The target is a bacterial RNA 2',3'-cyclic phosphodiesterase. Its site is a surface of strands and loops, where many arginines lie among aromatic side chains and prolines. The binder is a 63-residue minibinder with three helices. All structures and binding outcomes here come from computation, and none has been measured.

Target sequence: MREEWRLFAAIPVPDDVRQRVAAAIAHLQARGYRAKWVDPEATHLTVKFFGSVATDSLPDLTRALRKSVTGLARFELQVHGAGAFPHPLRPRVLWLGIDGETAPLAQLVEQVERSAGSFAEKTDERPFHPHLTLARVRPEDLATLRALPQELERLARLPPLPFTVDRLTLYRSELFRSGPRYTIIEEFLLR

Starting binder: MMSYKEAMSLLYKLLRRLERTKDPRERRRLERMLDYLDLEIARMASGDEEFEQEFAEFAEENQ

Predicted complex (target, then binder):
């Protein structure tokens, strides 16, 4: 059987952004909300999920990702806002928002899709809605999320937290009973 | 194969219909449709590998 790795490309975030994610999660947990909470240390801004990719395709994928960032200058984003997919009144994914220089971000997403999209397991027509995931909500936990819109509103009013985007990183994802483990495969620096 | 924009449009349409619907049987049908649509939209929007697995398990259990 050919070896396959589960891969995704993402923008890593700095420690102060990870700390804001951790604080948001801790606050919601302390209020008794139940959900599948993400590990704040694994926080990232996903650009593209590839799914399972044969490892002998890695050189071609790496070349495609390097092409996708060629000529792009580094830019600034900020953590700002909060919400839920599909809606705060029907929360299945809780998130912190990302704004700032979103036009360069959209350009990066488009260039990755154009150059490396063919390596993905599925065609991904994900909407452009940059976010940092806080939690995934199971149906049995919905009743614990009373007043969630008010809590999301409070999180949305936190001051914007800026960070620089200076690279795209290719990660391997491995699923363990304790949660996912991410390994950096390669990093692609912006100018 | 429904796009994210189409799915969100449908979500709001069904929510408005549910608001106006009094028949308990129709309300239950609409709620079931909304529950399924919630997860489909969340899958599309999140793009998260872990959510893809959870959605697949939900779909199997609700066959």
């Amino acid at each position: 059987m050919r070896e396959e790795w589960r891969l995704f490309a993402a923008i890593p975030v700095p420690d102060d952004v990870r700390q804001r994610v951790a604080a948001a999660i801790a606050h919601l947990q302390a209020r008794g909300y139940r959900a599948k909470w993400v590990d704040p240390e694994a926080t990232h801004l996903t650009v593209k999920f590839f799914g399972s990719v044969a490892t002998d395709s890695l050189p071609d994928l790496t070349r495609a990702l390097r092409k996708s960032v060629t000529g792009l200058a580094r830019f600034e984003l900020q953590v700002h806002g909060a919400g839920a997919f599909p809606h705060p009144l029907r929360p299945r994914v809780l998130w912190l928002g990302i704004d700032g220089e979103t036009a360069p971000l959209a350009q990066l997403v488009e260039q990755v899709e154009r150059s490396a999209g063919s390596f993905a397991e599925k065609t991904d027509e994900r909407p452009f809605h940059p976010h940092l995931t806080l939690a995934r909500v199971r149906p049995e936990d919905l009743a614990t999320l009373r007043a969630l819109p008010q809590e999301l509103e409070r999180l949305a009013r936190l001051p914007p937290l800026p960070f620089t985007v200076d690279r795209l990183t290719l990660y391997r994802s491995e699923l363990f009973r304790s949660g996912p483990r991410y390994t950096i495969i390669e990093e692609f620096l912006l100018r | 194969m429904m796009s994210y924009k189409e799915a969100m449009s449908l979500l709001y349409k069904l929510l408005r219909r549910l608001e106006r619907t009094k028949d308990p049987r129709e309300r239950r049908r609409l709620e079931r449709m909304l529950d399924y649509l919630d997860l489909e939209i969340a899958r599309m929007a999140s793009g998260d590998e872990e959510f893809e697995q959870e959605f697949a398990e939900f779909a199997e259990e609700n066959q």

At the start, the binder's first two helices lie against the target's Phe85, Pro86, Arg90 and Arg92, while its third helix and the preceding loop face the target's Arg6, Lys122 and Arg136. Each candidate is built on the running best and compared with it, and its replacements carry forward only if it comes out ahead.

Phe51Thr likely makes the binder tighter than the starting design, and it is kept. In the third helix, the phenylalanine rests on the target's Val93 and Arg136, whereas threonine hydrogen-bonds to Arg136. A small polar group may suit this charged neighbor better than a ring, even though two contacts elsewhere disappear.

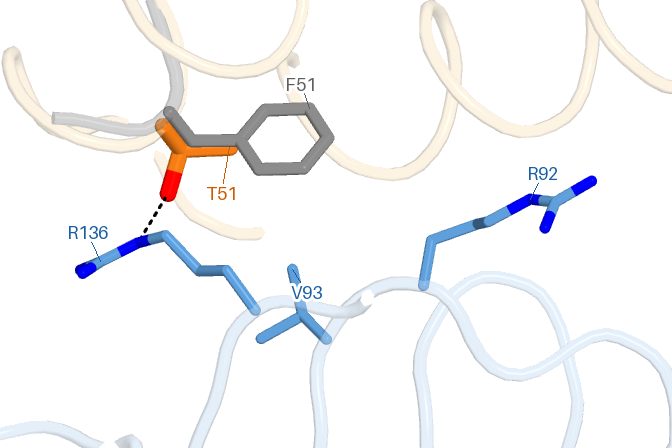
Phe51Thr beside the target's Arg92, Val93 and Arg136, with the old side chain gray, the new one orange and target residues blue. Throughout, dashed lines are the polar contacts of just the one model drawn; only those that persist from model to model count as bonds in the text.

With Asp48Val + Glu49Met, predicted binding weakens sharply. These acids, at the entrance to the third helix, form salt bridges with the target's Arg136 and Arg6 respectively. With both made hydrophobic, the binder has no reliable placement. Lost charge pairing is a plausible cause, though the two replacements cannot be judged separately.

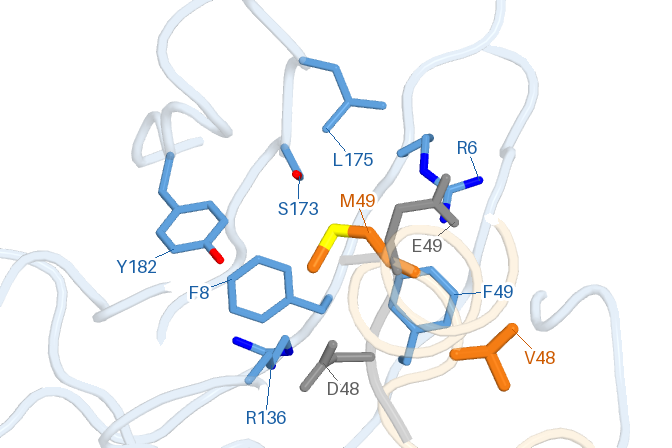
Asp48Val + Glu49Met, with target residues including Arg6, Phe49 and Arg136.

Glu54Arg is predicted to be a strongly affinity-reducing change. The third-helix glutamate lies against the target's Lys36, but arginine finds no lasting partner. The binder shifts, and its Asp38 and Leu39 lose their packing on the target's Pro86 and Arg92. An added positive charge probably sits poorly on this basic surface.

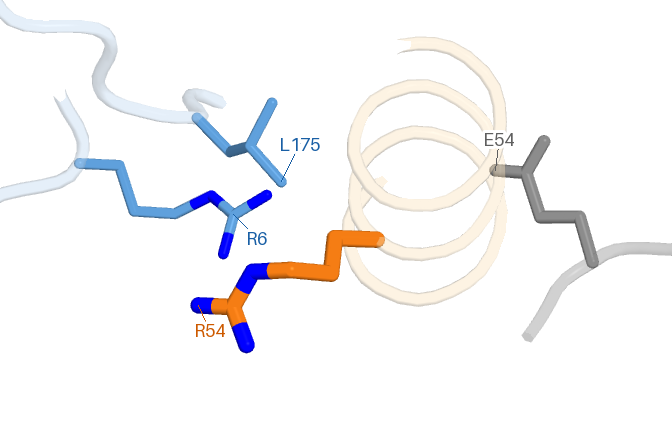
Glu54Arg near the target's Arg6 and Leu175, with the old binder laid onto the new pose.

In the predictions, Leu34Phe appears to compromise binding severely. The second-helix leucine packs against the target's Arg90, and with phenylalanine no dependable complex emerges. The rigid, larger ring may not fit the space that leucine fills.

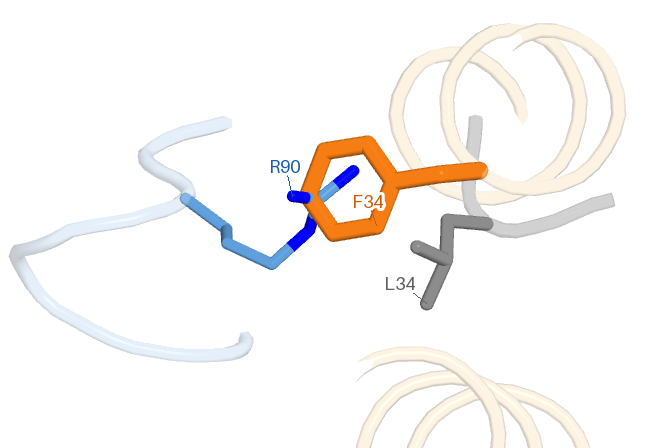
Leu34Phe and the target's Arg90, with the variant laid onto the earlier design's pose.

Gly47Thr + Glu49Trp likely yields a much looser binder than the running best. Threonine, like the loop glycine before it, only grazes the target. Tryptophan lies on the target's Arg6 but gives up the glutamate's salt bridge to it and the packing on the target's Phe49 and Leu175, and the binder shifts. Both candidates that remove the binder's Glu49 fare badly, which suggests that it matters, although neither changes it alone.

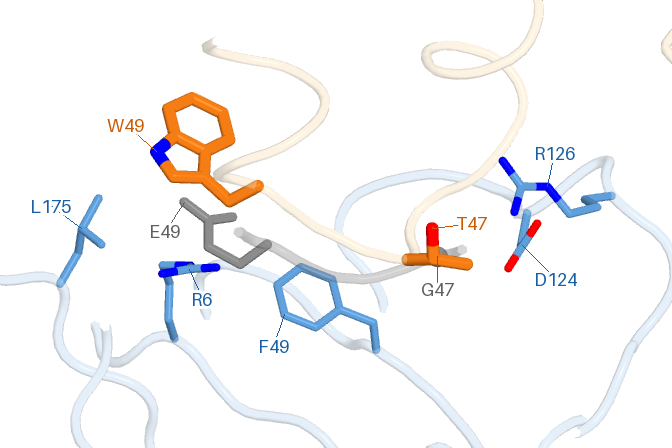
Gly47Thr + Glu49Trp, with target residues including Arg6, Phe49 and Arg126.

With Phe55Thr, binding is expected to weaken. This third-helix ring covers the target's Arg92 and Val93, while threonine makes no consistent contact, and the binder's Glu50 loses a hydrogen bond to the target's Tyr182. The same swap that helps at position 51 seems here to remove packing without supplying anything in return.

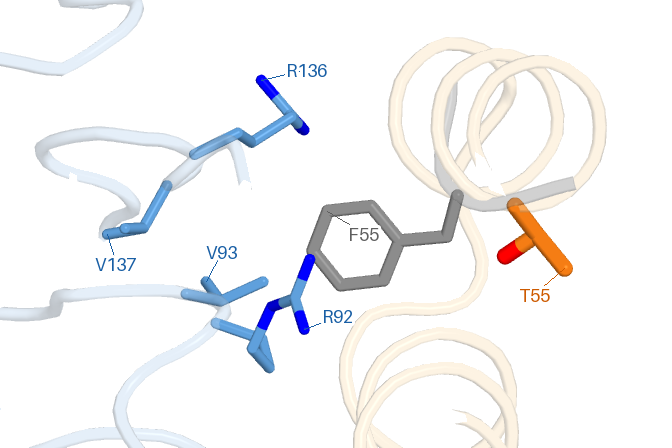
Phe55Thr with the target's Arg92, Val93, Arg136 and Val137.

Glu50Pro is computed to reduce the affinity of the complex greatly. Early in the third helix, the glutamate pairs with the target's Arg136, hydrogen-bonds to its Tyr182 and packs on its Leu175 and Pro180. Proline offers only a backbone hydrogen bond to Arg136 and packing on Leu175. The binder moves and its Asp48 and Glu49 also lose their salt bridges, so the damage seems to spread through the whole acidic cluster.

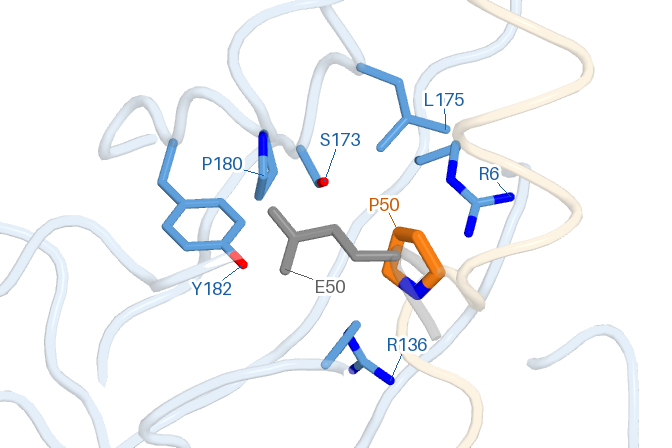
Glu50Pro, with target residues including Arg136, Leu175, Pro180 and Tyr182.

Tyr12Val + Arg43Pro appears to undermine predicted binding badly. The first-helix tyrosine just brushes the target's His87, and the second-helix arginine sits near a like charge, the target's Lys122. Removing that repulsion might look helpful, but the variant has no trustworthy pose. Proline inside a helix breaks backbone hydrogen bonding and is the likelier culprit, though valine may contribute.

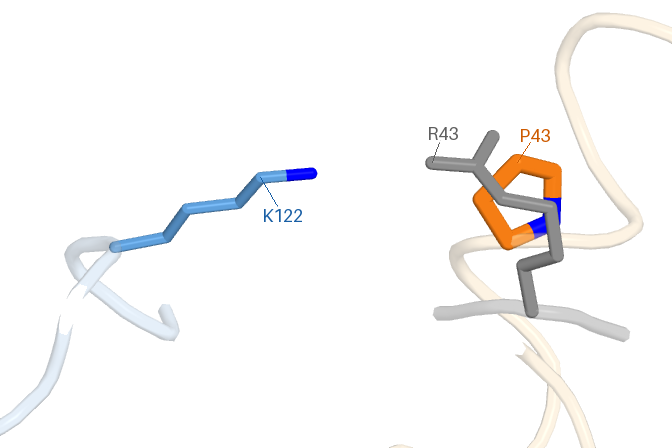
Arg43Pro and the target's Lys122.

Ser3Thr + Leu15Met likely tightens binding relative to the running best, and both carry forward. In the first helix, leucine touches only the target's Arg90, while the longer, more flexible methionine also reaches its His87 and Leu89. Threonine, near the binder's N-terminus, gains just a glancing contact with the target's Glu125. The wider packing is the more plausible explanation, but it is not tested alone.

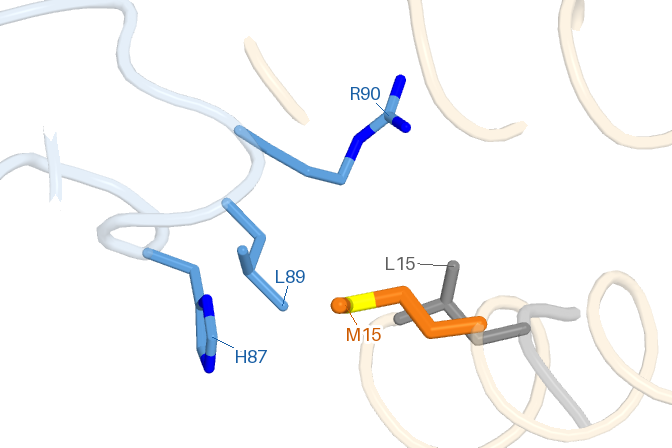
Leu15Met with the target's His87, Leu89 and Arg90.

With Tyr36Phe + Met44Arg + Ala59Leu, modelled binding improves, and all three are kept. Positions 36 and 59 have no stable target contact before or after. Late in the second helix, methionine only skims the target's Arg126 and Pro127, whereas arginine hydrogen-bonds to the backbone of its Glu125. The binder's Tyr4 and Arg43 gain backbone hydrogen bonds to the same loop, while its Glu50 and Thr51 lose their hydrogen bonds to the target. A firmer hold on this loop may explain the net gain.

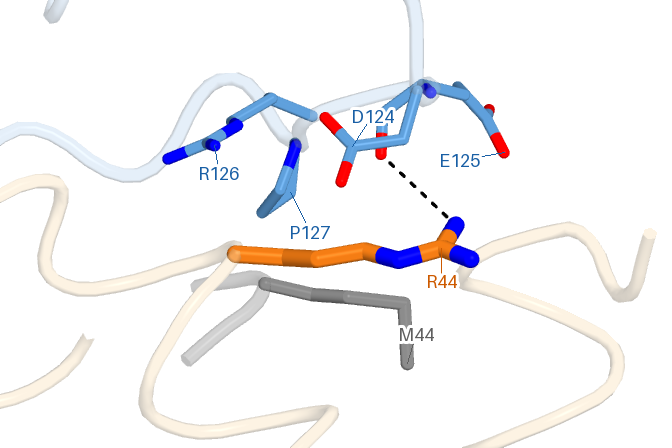
Met44Arg with the target's Asp124, Glu125, Arg126 and Pro127.

Leu39Asp is predicted to lower affinity substantially. The second-helix leucine has little contact with the target's Arg92, and aspartate forms a salt bridge with it. However, the binder's Arg43 and Arg44 lose their hydrogen bonds to the target's Arg126 and Glu125. The new charge pair apparently does not repay that loss, and aspartate is also a poorer helix former than leucine.

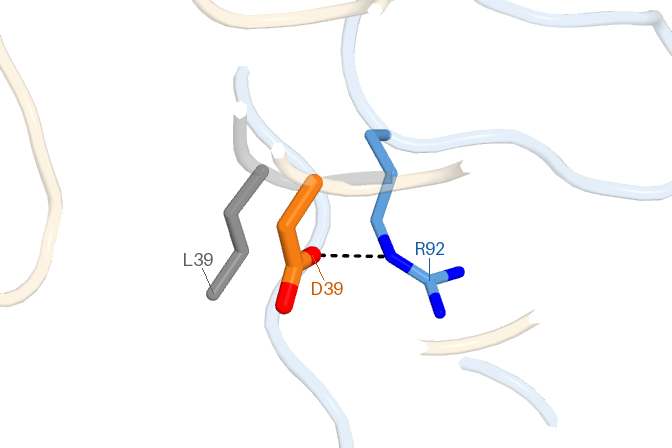
Leu39Asp and the target's Arg92.

Glu50Pro, now made on the newer running best, appears to harm modelled binding heavily. The glutamate packs on the target's Arg136, Leu175 and Pro180, whereas proline hardly reaches its Arg6 and Arg136. The binder's Arg43 and Arg44 lose their loop hydrogen bonds too. Here the glutamate has no salt bridge to lose, so its reach or backbone geometry probably matters as well as its charge.

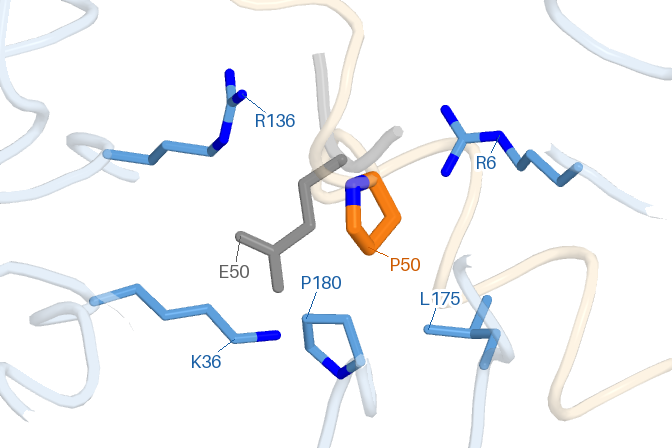
Glu50Pro, with target residues including Arg6, Arg136, Leu175 and Pro180.

Arg44Ile likely leaves the binder looser than the running best. Isoleucine cannot donate arginine's hydrogen bond to the target's Glu125 backbone and makes only faint contact with that loop. The binder's Tyr4 and Arg43 also lose their backbone bonds there, and gains elsewhere do not appear to compensate. This single replacement supports a real role for Arg44 in the earlier triple.

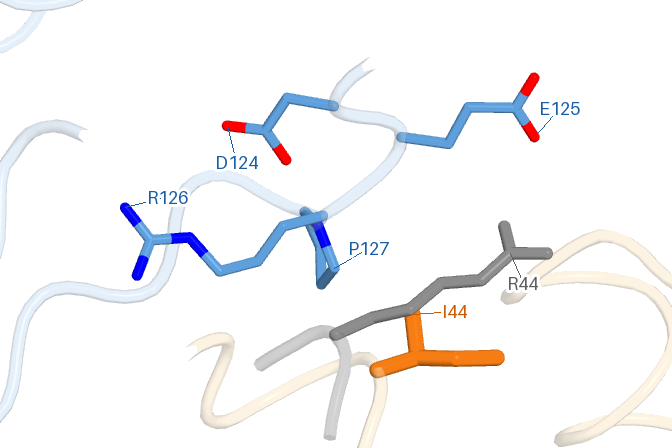
Arg44Ile with the target's Asp124, Glu125, Arg126 and Pro127.

With Glu31Arg, predicted binding holds about steady, and the running best keeps its glutamate. That second-helix residue forms a salt bridge with the target's Arg90, while arginine makes no persistent contact. The bridge seems dispensable, perhaps because the binder's Asp35 and Asp38 can pair with the same arginine.

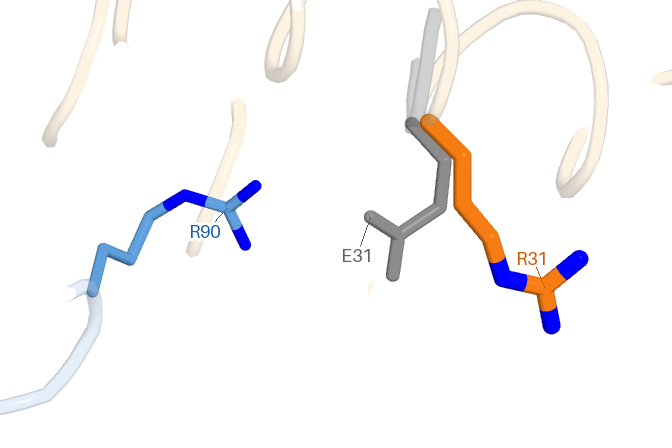
Glu31Arg and the target's Arg90.

Gly47Met is computed to be an affinity-enhancing change, and it is kept. In the loop between the second and third helices, glycine scarcely meets the target, while methionine packs on the target's Thr46 and Arg126. The binder's Arg44 also gains a salt bridge with the target's Asp124. A long, flexible side chain seems to fill space that glycine leaves empty and that the shorter threonine did not take up in its paired trial.

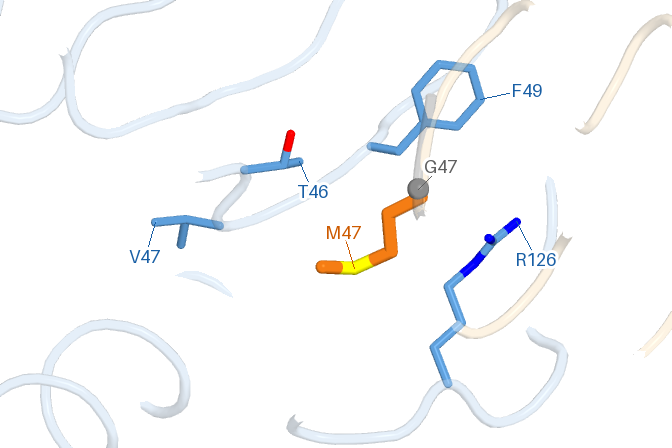
Gly47Met with the target's Thr46, Val47, Phe49 and Arg126.

By prediction, Arg44Met + Ser46Arg appears to impair binding drastically, leaving no credible pose. Methionine cannot reproduce arginine's bonds to the target's Asp124 and Glu125. At the end of the second helix, the small serine fits against the target's Phe85 and Val93, where a bulky cation may be hard to accommodate. Earlier designs dock with Met44, which casts suspicion on Ser46Arg without isolating it.

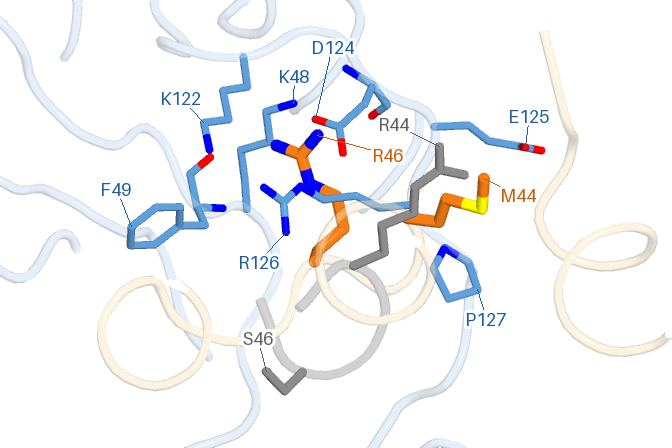
Arg44Met + Ser46Arg, with target residues including Lys122, Asp124, Glu125 and Arg126, the variant laid onto the earlier design's pose.

Tyr12His + Ile41Leu likely makes the binder far looser than the running best. By now the first-helix tyrosine packs on the target's His87, and the second-helix isoleucine on its Pro86. The variant cannot be placed with confidence. Both replacements look mild, so close shape matching may matter along this loop, but the contacts do not reveal which is responsible.

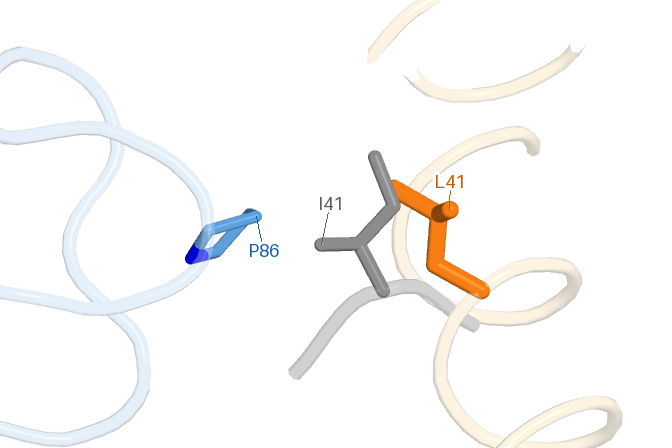
Ile41Leu and the target's Pro86.

The best design overall carries Ser3Thr + Leu15Met + Tyr36Phe + Met44Arg + Gly47Met + Phe51Thr + Ala59Leu. It is predicted to bind far better than the start, and its interface is modelled with confidence.

Final binder: MMTYKEAMSLLYKLMRRLERTKDPRERRRLERMLDFLDLEIARRASMDEETEQEFAEFLEENQ

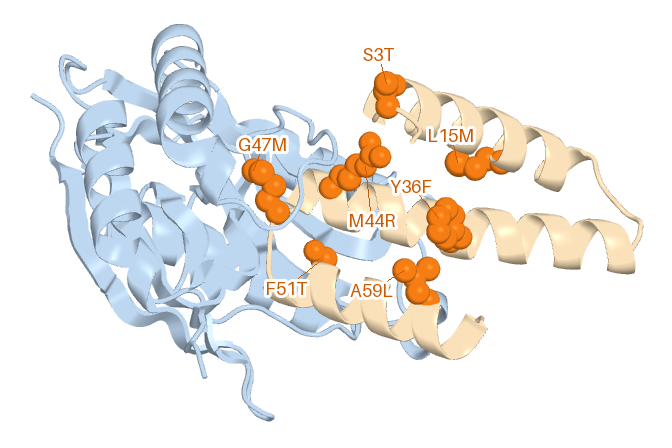
The final complex, with the target pale blue, the binder pale orange and side chains that differ from the start as orange spheres.

For this target, the predictions favor a binder that holds three areas. Along the target's Phe85 to Arg92, they favor close packing from the binder's Tyr12, Met15, Leu34 and Ile41, with a small residue at 46, although only position 34 among these is tested alone. The binder's Asp35 and Asp38 pair with the target's Arg90 and are never varied, while its Glu31 appears optional. Facing the target's Arg6 and Arg136, they favor acids at binder positions 48 to 50 and 54, with a small polar residue at 51 and the ring retained at 55. At the target's loop from Asp124 to Pro127, they favor a long, positive hydrogen-bond donor at binder position 44 and a flexible hydrophobic side chain at 47.

The predictions disfavor proline at binder position 50 and probably 43, a larger ring at 34, and removing or reversing charge in the acidic cluster. They also warn against judging a replacement by one salt bridge: gaining one at position 39 accompanies a large loss, while losing one at 31 makes little difference.